# Editing a minibinder against a DUF402 domain-containing protein

The target is a DUF402 domain-containing protein from Clostridiaceae.

Target sequence: MKRKFADKENWIRVLKKRFKLTYIDNEDFKGYISAIYIDEVTDPLKKEVLGKQLLLADKGYLWMQQFPQGKNYALTTMVNDKKEIIQWYFDICREPRINRKGIPYFDDLYLDIVVLPRGELVILDGDELEEAFKKGDVTEVEYKLAWDETKKLVKEINEGKNNILNSSKQYLDYIEKL

Starting minibinder: MKKKAKLLDDVPFYDKNGKPMVLVFFFDDNGRERVVQAPADDPRLEELRKNGELPLEDLESFSFSSSSF

Predicted starting complex, target first:
Amino acid sequence: MKRKFADKENWIRVLKKRFKLTYIDNEDFKGYISAIYIDEVTDPLKKEVLGKQLLLADKGYLWMQQFPQGKNYALTTMVNDKKEIIQWYFDICREPRINRKGIPYFDDLYLDIVVLPRGELVILDGDELEEAFKKGDVTEVEYKLAWDETKKLVKEINEGKNNILNSSKQYLDYIEKL
Amino acid sequence: MKKKAKLLDDVPFYDKNGKPMVLVFFFDDNGRERVVQAPADDPRLEELRKNGELPLEDLESFSFSSSSF
């Protein structure tokens, strides 16, 4: 189980970045929002999703994260240098927390959900969760939590009812003005 | 006598290659909740939805780790 932090101090690919963090307590979202503005990279980050090569991180790109209170996921909204959303990426995780330095973090539960702008929904790494469970690296409670949250999240996204996803564009505008 | 699995829920998704898939949540013959992923066009999914159950072997043939992709 890997712990991930909002400020991404160990992101070797990114040579220069700017970091913003704020707390939101609104009807549509309660939790932390962070932004990483990518100013310089060693190499562009490319991933194949649904047979398409996506450029996910390069100079001028923005990764905004929403760390919702009371949820077992965090949302990353990946934005290119033309301010176009490339994809939404959900990490299925233990409820996000804040450390003593005020930095949001979470313990990753392997499963990830990718949503593309056209609405396609992809689930990743179910085999890694199965292997982790068999090895005892996750408990039965964590295993069930990861799948239950994934099922709930997929239903909400497909029905257009996930407030975290639906509010992401609003909070992109908000965080950019900070 | 074949062991039966009872449908609890199913949700659609795409795998990493763009293939339409369904997550199938079910109770095995011991009452434990389990999950597999199946191709969305597998004819056994229609049978499962109509009857609420399938032989456990059929659901177990849908594996996360046996995919060659």
């Amino acid at each position: 189980m890997k712990r991930k932090f909002a400020d991404k101090e160990n992101w070797i690919r990114v040579l220069k970045k700017r970091f913003k963090l704020t707390y939101i307590d609104n009807e549509d979202f309660k939790g932390y929002i962070s932004a990483i503005y990518i100013d310089e990279v060693t190499d562009p980050l490319k991933k194949e999703v649904l047979g398409k090569q996506l450029l996910l991180a390069d100079k001028g790109y923005l990764w905004m994260q929403q760390f919702p209170q009371g949820k077992n996921y965090a949302l990353t909204t990946m934005v290119n240098d033309k301010k176009e959303i490339i994809q939404w990426y959900f990490d299925i995780c233990r409820e996000p927390r804040i450390n003593r330095k005020g930095i949001p973090y979470f313990d990753d539960l392997y499963l990830d959900i990718v949503v593309l702008p056209r609405g396609e929904l992809v689930i990743l790494d179910g085999d890694e969760l199965e292997e982790a469970f068999k090895k005892g690296d996750v408990t039965e409670v964590e295993y069930k939590l990861a799948w239950d949250e994934t099922k709930k999240l997929v239903k909400e996204i497909n029905e257009g009812k996930n407030n975290i996803l639906n509010s992401s564009k609003q909070y992109l505008d908000y965080i950019e003005k900070l | 006598m074949k062991k039966k699995a009872k449908l609890l829920d199913d949700v659609p998704f795409y795998d990493k290659n763009g293939k339409p898939m369904v997550l199938v949540f079910f109770f095995d013959d011991n009452g434990r909740e389990r999950v597999v992923q199946a191709p969305a066009d597998d004819p056994r999914l229609e049978e499962l939805r109509k009857n609420g159950e399938l032989p456990l072997e059929d659901l177990e043939s849908f594996s996360f780790s046996s995919s060659s992709f």

All structures here are models, and calculation rather than measurement decides whether an edit strengthens binding, weakens it or leaves it alone.

## The binder's strands and nearby loop

The first design, p.Phe25Tyr + p.Val35Ala, comes out far behind the starting binder in the prediction. Originally, binder Phe25 on strand 2 rests against target Trp147 and Lys151, while Val35 on strand 3 also leans on Trp147. The edited binder cannot be placed reliably, so its contacts are unknown. Adding a hydroxyl and trimming a side chain may spoil the hydrophobic fit around the tryptophan, but the effects cannot be separated. The starting binder remains the current lead.

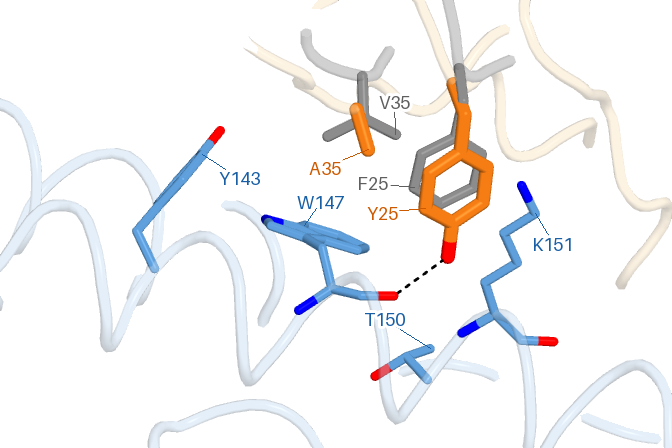
Binder edits p.Phe25Tyr + p.Val35Ala near target Tyr143, Trp147, Thr150 and Lys151, with old side chains in gray, new ones in orange and target residues in blue. Dashes in these pictures mark polar contacts in a single prediction; the description keeps to bonds found in a majority of the models.

With p.Asn17Val, predicted binding is improved. Neither the polar asparagine nor the hydrophobic valine at this binder loop position keeps a steady hold on the target, so the contacts do not explain the gain. This design becomes the current lead.

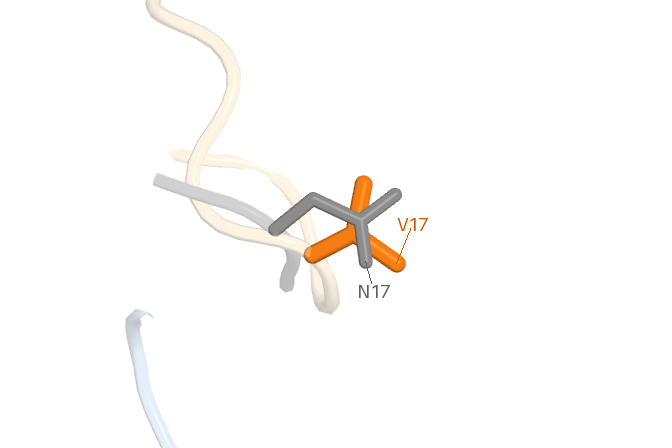
Binder edit p.Asn17Val, with no target residue near enough to be drawn.

The design p.Leu8Ile + p.Val11Gly ranks higher than the current lead. In the binder's loop, Leu8 only grazes target Lys151, whereas Ile8 settles against it. Binder Val11 lies against target Val154 and Lys155, but Gly11 merely brushes Val154 and Asn158.

The binder also shifts. Its Asp9 gives up salt bridges to target Lys151 and Lys155, while its Asp10 moves against target Val154 and Lys155 and forms a backbone hydrogen bond to Asn158. Glycine's flexibility may let the loop reseat itself on this target helix, although neither edit is tested alone. Both are carried forward.

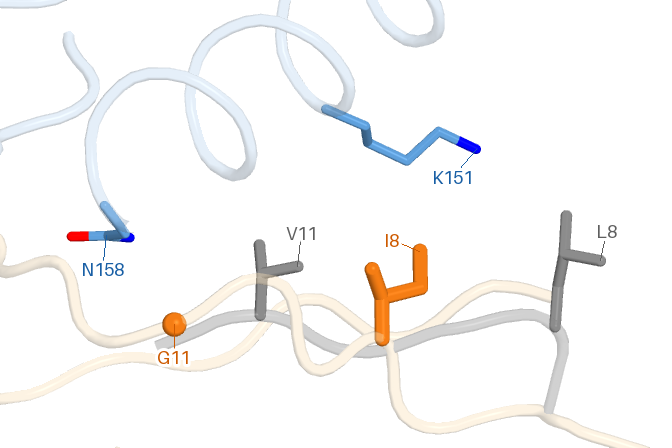
Binder edits p.Leu8Ile + p.Val11Gly near target Lys151 and Asn158, with the old binder superimposed on the new pose.

Computed binding goes up with p.Asp10Val + p.Val17Ala. Binder Val10 keeps the backbone hydrogen bond to target Asn158 and sits against Lys151 and Val154, where the aspartate met Val154 and Lys155. A small hydrophobic group plausibly suits a surface made of valine and the carbon chain of lysine. Binder residue 17 now skims target Leu50 and Gly51, as either valine or alanine.

Elsewhere, binder Gln37 gains contact with target Trp147 and binder Phe64 with target Asp127. Binder Leu23 leaves target Ile123, and binder Glu60 approaches the like-charged target Glu130. The credit belongs to the pair of edits, and both enter the current lead.

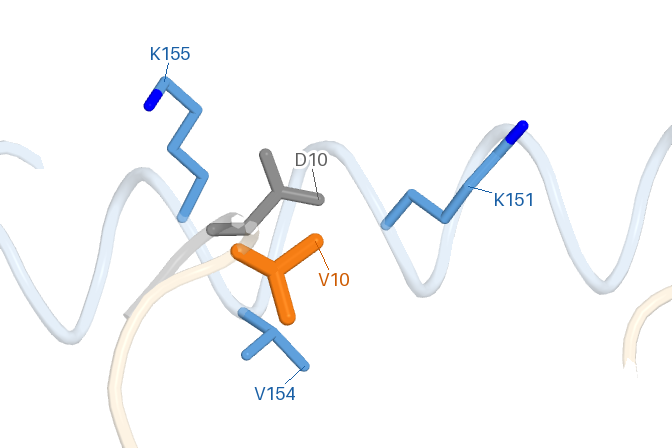
Binder edit p.Asp10Val beside target Lys151, Val154 and Lys155.

## The binder's tail and loop position 10

After p.Ser67Thr, predicted binding is essentially unchanged. Ser67, in the binder's tail, makes only glancing contact with target Asp127, and the slightly larger threonine has no steady partner. The position seems to contribute little, and the edit is not kept.

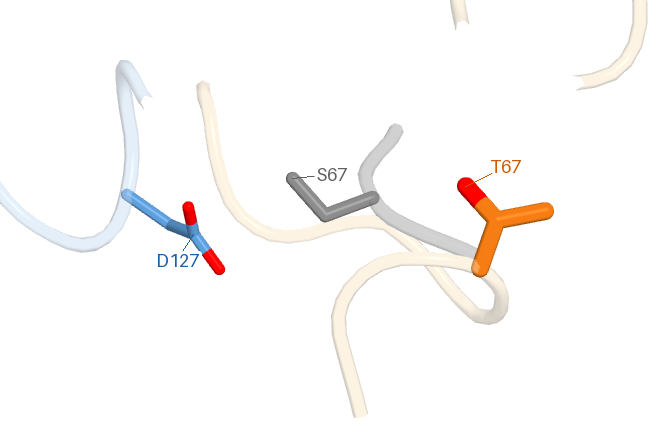
Binder edit p.Ser67Thr near target Asp127.

The edit p.Val10Trp is strongly disfavored by the calculation. Binder Trp10 retains valine's contacts with target Lys151, Val154 and Asn158 and also reaches Thr150, while binder Tyr14 picks up target Leu50. However, binder Pro12 loses both its backbone hydrogen bond and its close fit to target Asn158, and binder Gln37 leaves target Ile123. The bulky ring probably unsettles the neighboring loop, costing more than its added contact is worth. Val10 stays.

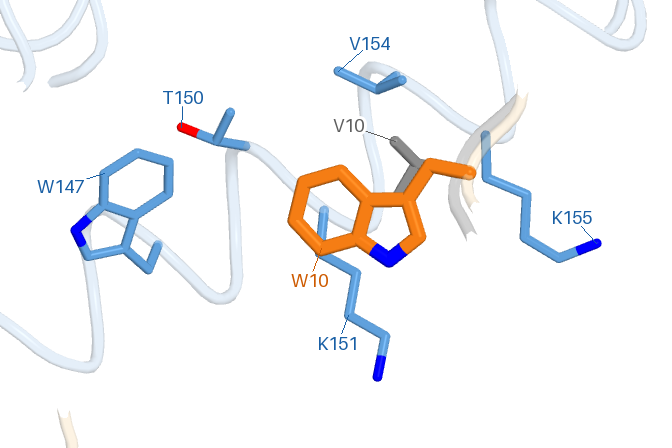
Binder edit p.Val10Trp among target Trp147, Thr150, Lys151, Val154 and Lys155.

## Binder strand 3 and the loop along the target

The design p.Asp15Asn + p.Arg34Lys ranks lower than the current lead. Binder loop residue 15 loses its charge but still just brushes target Leu50 and Val122. On binder strand 3, Lys34 preserves arginine's salt bridge to target Glu130 and its contacts with Phe133 and Tyr143.

The losses lie elsewhere: binder Gln37 parts from target Trp147, and binder Phe64 from target Asp127. Binder Ser67 moves onto Asp127, and binder Glu60 draws away from the like charge of target Glu130. These mixed changes give no clear explanation, and both edits are dropped.

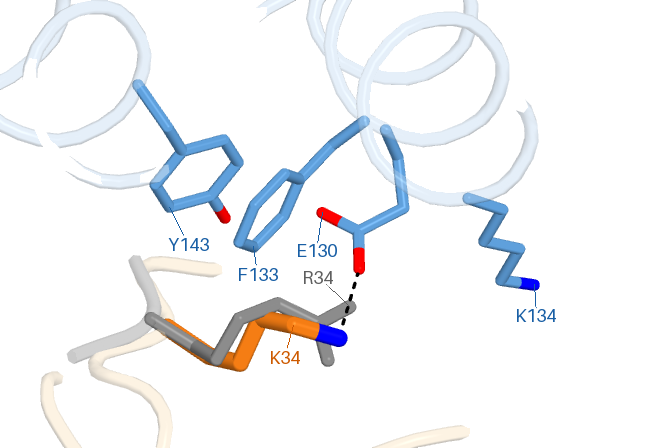
Binder edit p.Arg34Lys with target Glu130, Phe133, Lys134 and Tyr143.

With p.Tyr14Trp + p.Arg32Phe, computed binding holds about level. Like tyrosine, binder Trp14 lies against target Glu120 and hydrogen-bonds backbone to backbone with Leu121, and its larger ring adds contact with Leu50 and Leu121. On binder strand 3, Phe32 covers target Phe133 and Glu140 just as arginine does. The existing contacts survive, but the added ones bring no evident benefit, so the current lead stands.

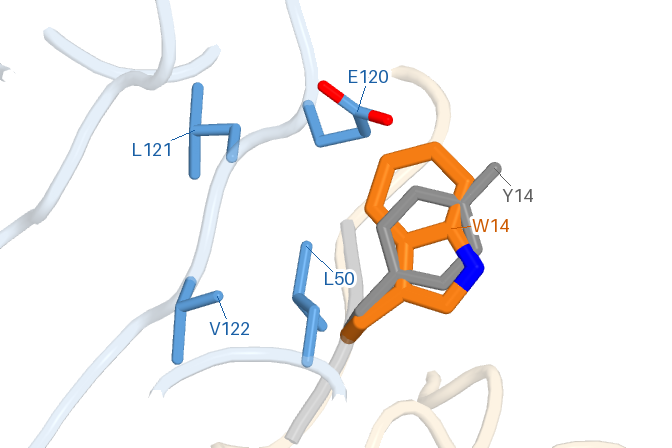
Binder edit p.Tyr14Trp beside target Leu50, Glu120, Leu121 and Val122.

Predicted binding is greatly reduced by p.Phe13Met + p.Asp15Ala. Binder Phe13 nestles against Leu121 and Ile123, hydrophobic residues on a target strand. Met13 abandons them and makes a backbone hydrogen bond to target Asn158. Binder Ala15 grazes target Leu121 instead of Leu50 and Val122.

The pose changes too. Binder Val10 loses target Lys151, Val154 and Asn158, while binder Pro12 takes over against Lys151 and Val154 and binder Asp9 regains a salt bridge to Lys151. The loop appears to have slipped into a poorer arrangement, which either edit could cause. Neither is kept.

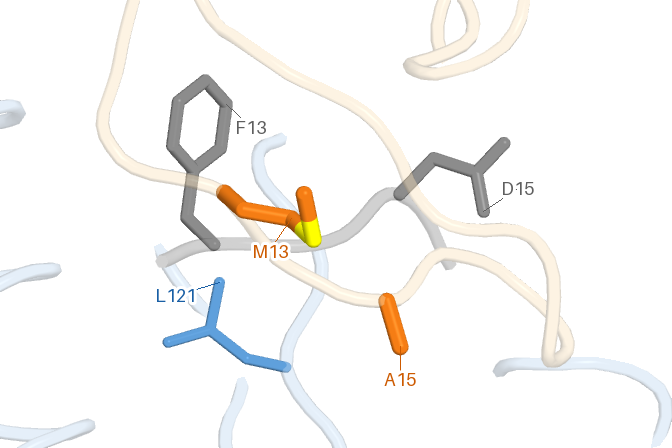
Binder edits p.Phe13Met + p.Asp15Ala near target Leu121, with the old binder overlaid on the new pose.

The single edit p.Val10Gln comes out behind in the prediction. Binder Gln10 still touches target Lys151 and Val154 and keeps the backbone hydrogen bond to Asn158, though binder Gln37 loses target Trp147. Together with the aspartate and tryptophan designs, this suggests that the site prefers a side chain that is both compact and nonpolar. The current lead keeps its valine.

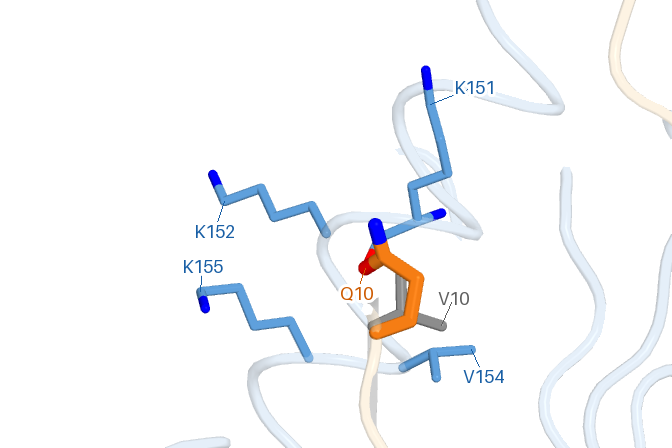
Binder edit p.Val10Gln with target Lys151, Lys152, Val154 and Lys155.

For p.Gly18Met + p.Gln37His, computed binding goes down sharply. In the current lead, the binder's loop residue Gly18 lightly touches target Leu50, and Gln37 on strand 3 rests against target Ile123 and Trp147. The calculation finds no trustworthy placement for the edited binder. Methionine might restrict a loop that needs glycine, or a rigid histidine ring might fit poorly where glutamine can bend. Both edits are discarded.

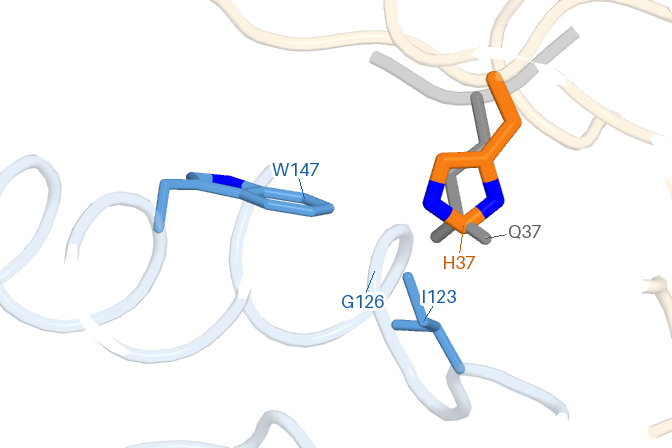
Binder edit p.Gln37His near target Ile123, Gly126 and Trp147.

The design p.Arg32Phe + p.Ser67Met ranks about even with the current lead. Binder Phe32 again matches arginine's contacts with target Phe133 and Glu140, suggesting that a positive charge is dispensable here. Binder Met67 loses serine's faint contact with target Asp127, as threonine did, and binder Tyr14 gains target Leu50. Neither edit is adopted.

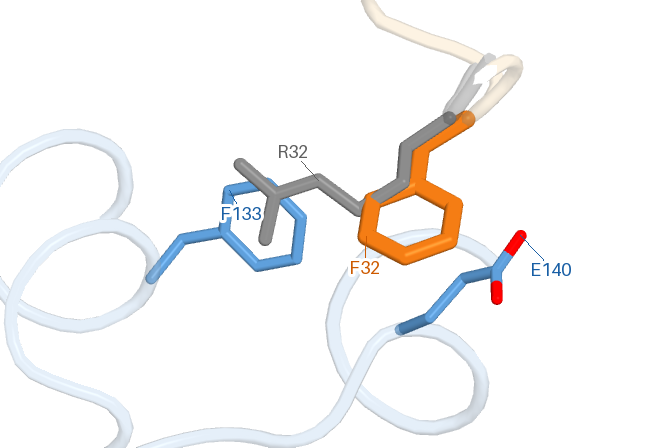
Binder edit p.Arg32Phe beside target Phe133 and Glu140.

## Aromatic and charged positions across the interface

With p.Phe13Leu + p.Phe64Met, predicted binding is reduced. Binder Leu13 still reaches target Leu121 and Ile123. On binder helix 2, Phe64 spreads across target Asp127, Glu130 and Glu131, but Met64 finds no steady contact. Binder Gln37 also loses target Trp147.

New contacts from binder Leu23, Ser63 and Phe69 to target Ile123, Glu130 and Leu124, respectively, apparently do not compensate. A broad ring may cover the target helix better than flexible methionine, though the smaller residue 13 could matter too. Both phenylalanines stay.

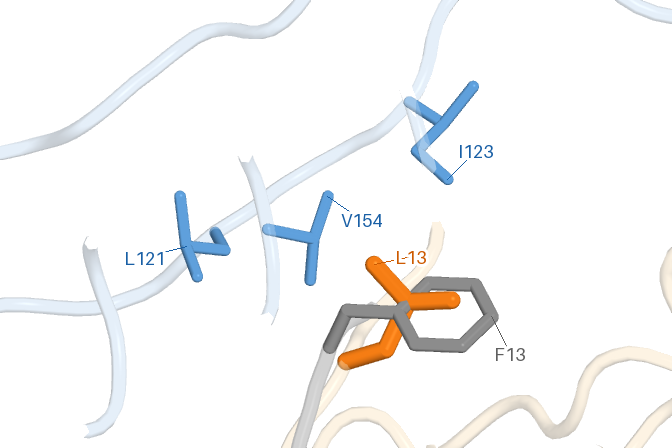
Binder edit p.Phe13Leu with target Leu121, Ile123 and Val154.

The pair p.Phe13Tyr + p.Glu33Lys is disfavored by the calculation. Binder Tyr13 keeps the contacts with target Leu121 and Ile123. On binder strand 3, Glu33 lies against target Lys144 and forms a salt bridge with it, whereas Lys33 brings a positive charge close to Lys144 and Lys151. Binder Tyr14 gains a backbone hydrogen bond with target Ile123, but binder Gln37 loses that residue, and binder Phe64 leaves target Asp127 and Glu130. Repulsion is a plausible contributor, although the charge reversal is not tested alone. The current lead is retained.

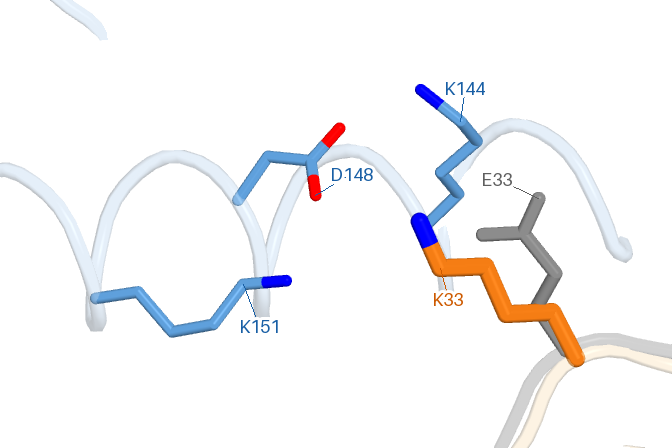
Binder edit p.Glu33Lys near target Lys144, Asp148 and Lys151.

The design p.Asp15Glu + p.Glu33Asp ranks far lower than the current lead. Both edits preserve charge. The shorter binder Asp33 keeps the salt bridge to target Lys144 but no longer lies snugly against it, and the longer binder Glu15 brushes target Leu121 instead of Leu50 and Val122.

The binder slips as it did with p.Phe13Met + p.Asp15Ala: its Val10 lets go of the target, its Pro12 moves onto target Lys151 and Val154, and its Asp9 pairs with Lys151. Both designs replace binder Asp15, hinting that it helps shape the loop despite its slight contact with the target. These edits are set aside.

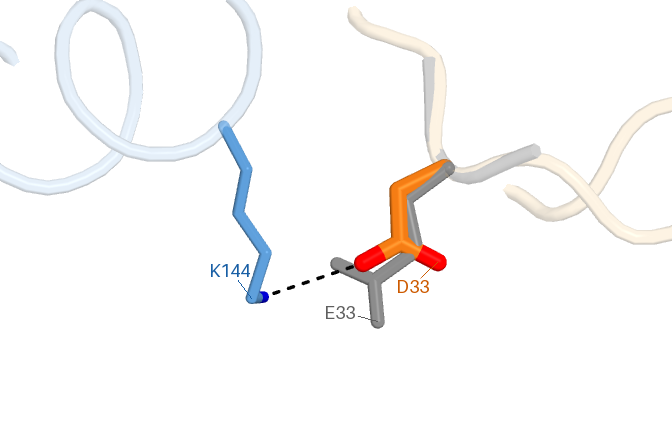
Binder edit p.Glu33Asp beside target Lys144, with the old binder superimposed on the new pose.

With p.Tyr14Lys + p.Val35Ala, computed binding goes down. Binder Lys14 keeps the backbone pairing with target Leu121 but trades Glu120 for Leu50. Binder Ala35 retains valine's backbone hydrogen bond to target Tyr143 and still touches Trp147.

Nearby, binder Phe25 comes against target Trp147 and Lys151, while binder Gln37 loses Trp147 and binder Glu33 loosens against target Lys144. Binder Glu60 also moves away from target Glu130. Both designs containing Ala35 fare poorly, so valine may fill this space better, but the lost ring at binder position 14 could also contribute. Neither edit is kept.

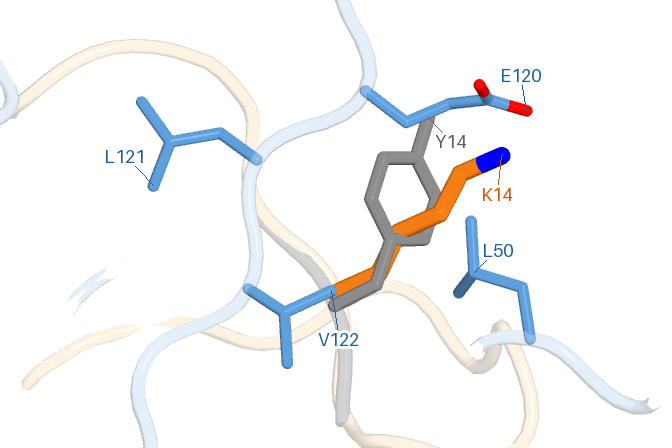
Binder edit p.Tyr14Lys with target Leu50, Glu120, Leu121 and Val122.

## The complete interface

The best design carries p.Leu8Ile + p.Asp10Val + p.Val11Gly + p.Asn17Ala. It comes out far ahead of the starting binder in the prediction, and its interface is modelled with confidence.

Final sequence: MKKKAKLIDVGPFYDKAGKPMVLVFFFDDNGRERVVQAPADDPRLEELRKNGELPLEDLESFSFSSSSF

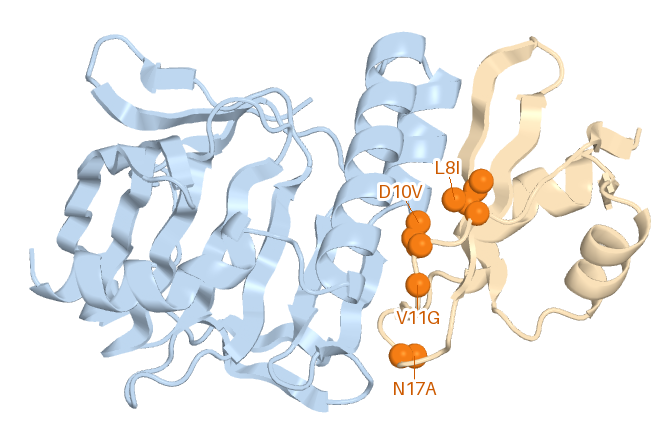
The whole final complex, with the target in pale blue, the binder in pale orange and side chains that differ from the start as orange spheres.

Along the target helix bearing Lys151, Val154 and Asn158, the predictions favor a binder loop with Ile8, a compact nonpolar Val10 and a flexible Gly11, with backbone hydrogen bonds from Val10 and Pro12 to Asn158. Further along the binder loop, they favor Phe13 against target Leu121 and Ile123, and an aromatic residue at position 14, whose backbone pairs with Leu121. Binder Lys16 adds backbone bonds to target Leu50 and Gly51.

Target Trp147 is covered by binder Leu23, Val35 and Gln37. Beside this patch, the favored designs pair binder Glu33 with target Lys144 and binder Arg34 with target Glu130, and lay the ring of binder Phe64 over target Asp127, Glu130 and Glu131. The substitutions tried at binder positions 32 and 67 appear to make little difference.

The predictions argue against bulky or polar side chains at binder position 10. On less certain evidence from paired edits, they also disfavor replacing binder Phe13, Asp15 or Phe64, shrinking Val35, changing Gly18 and Gln37 together, or placing a positive charge opposite target Lys144.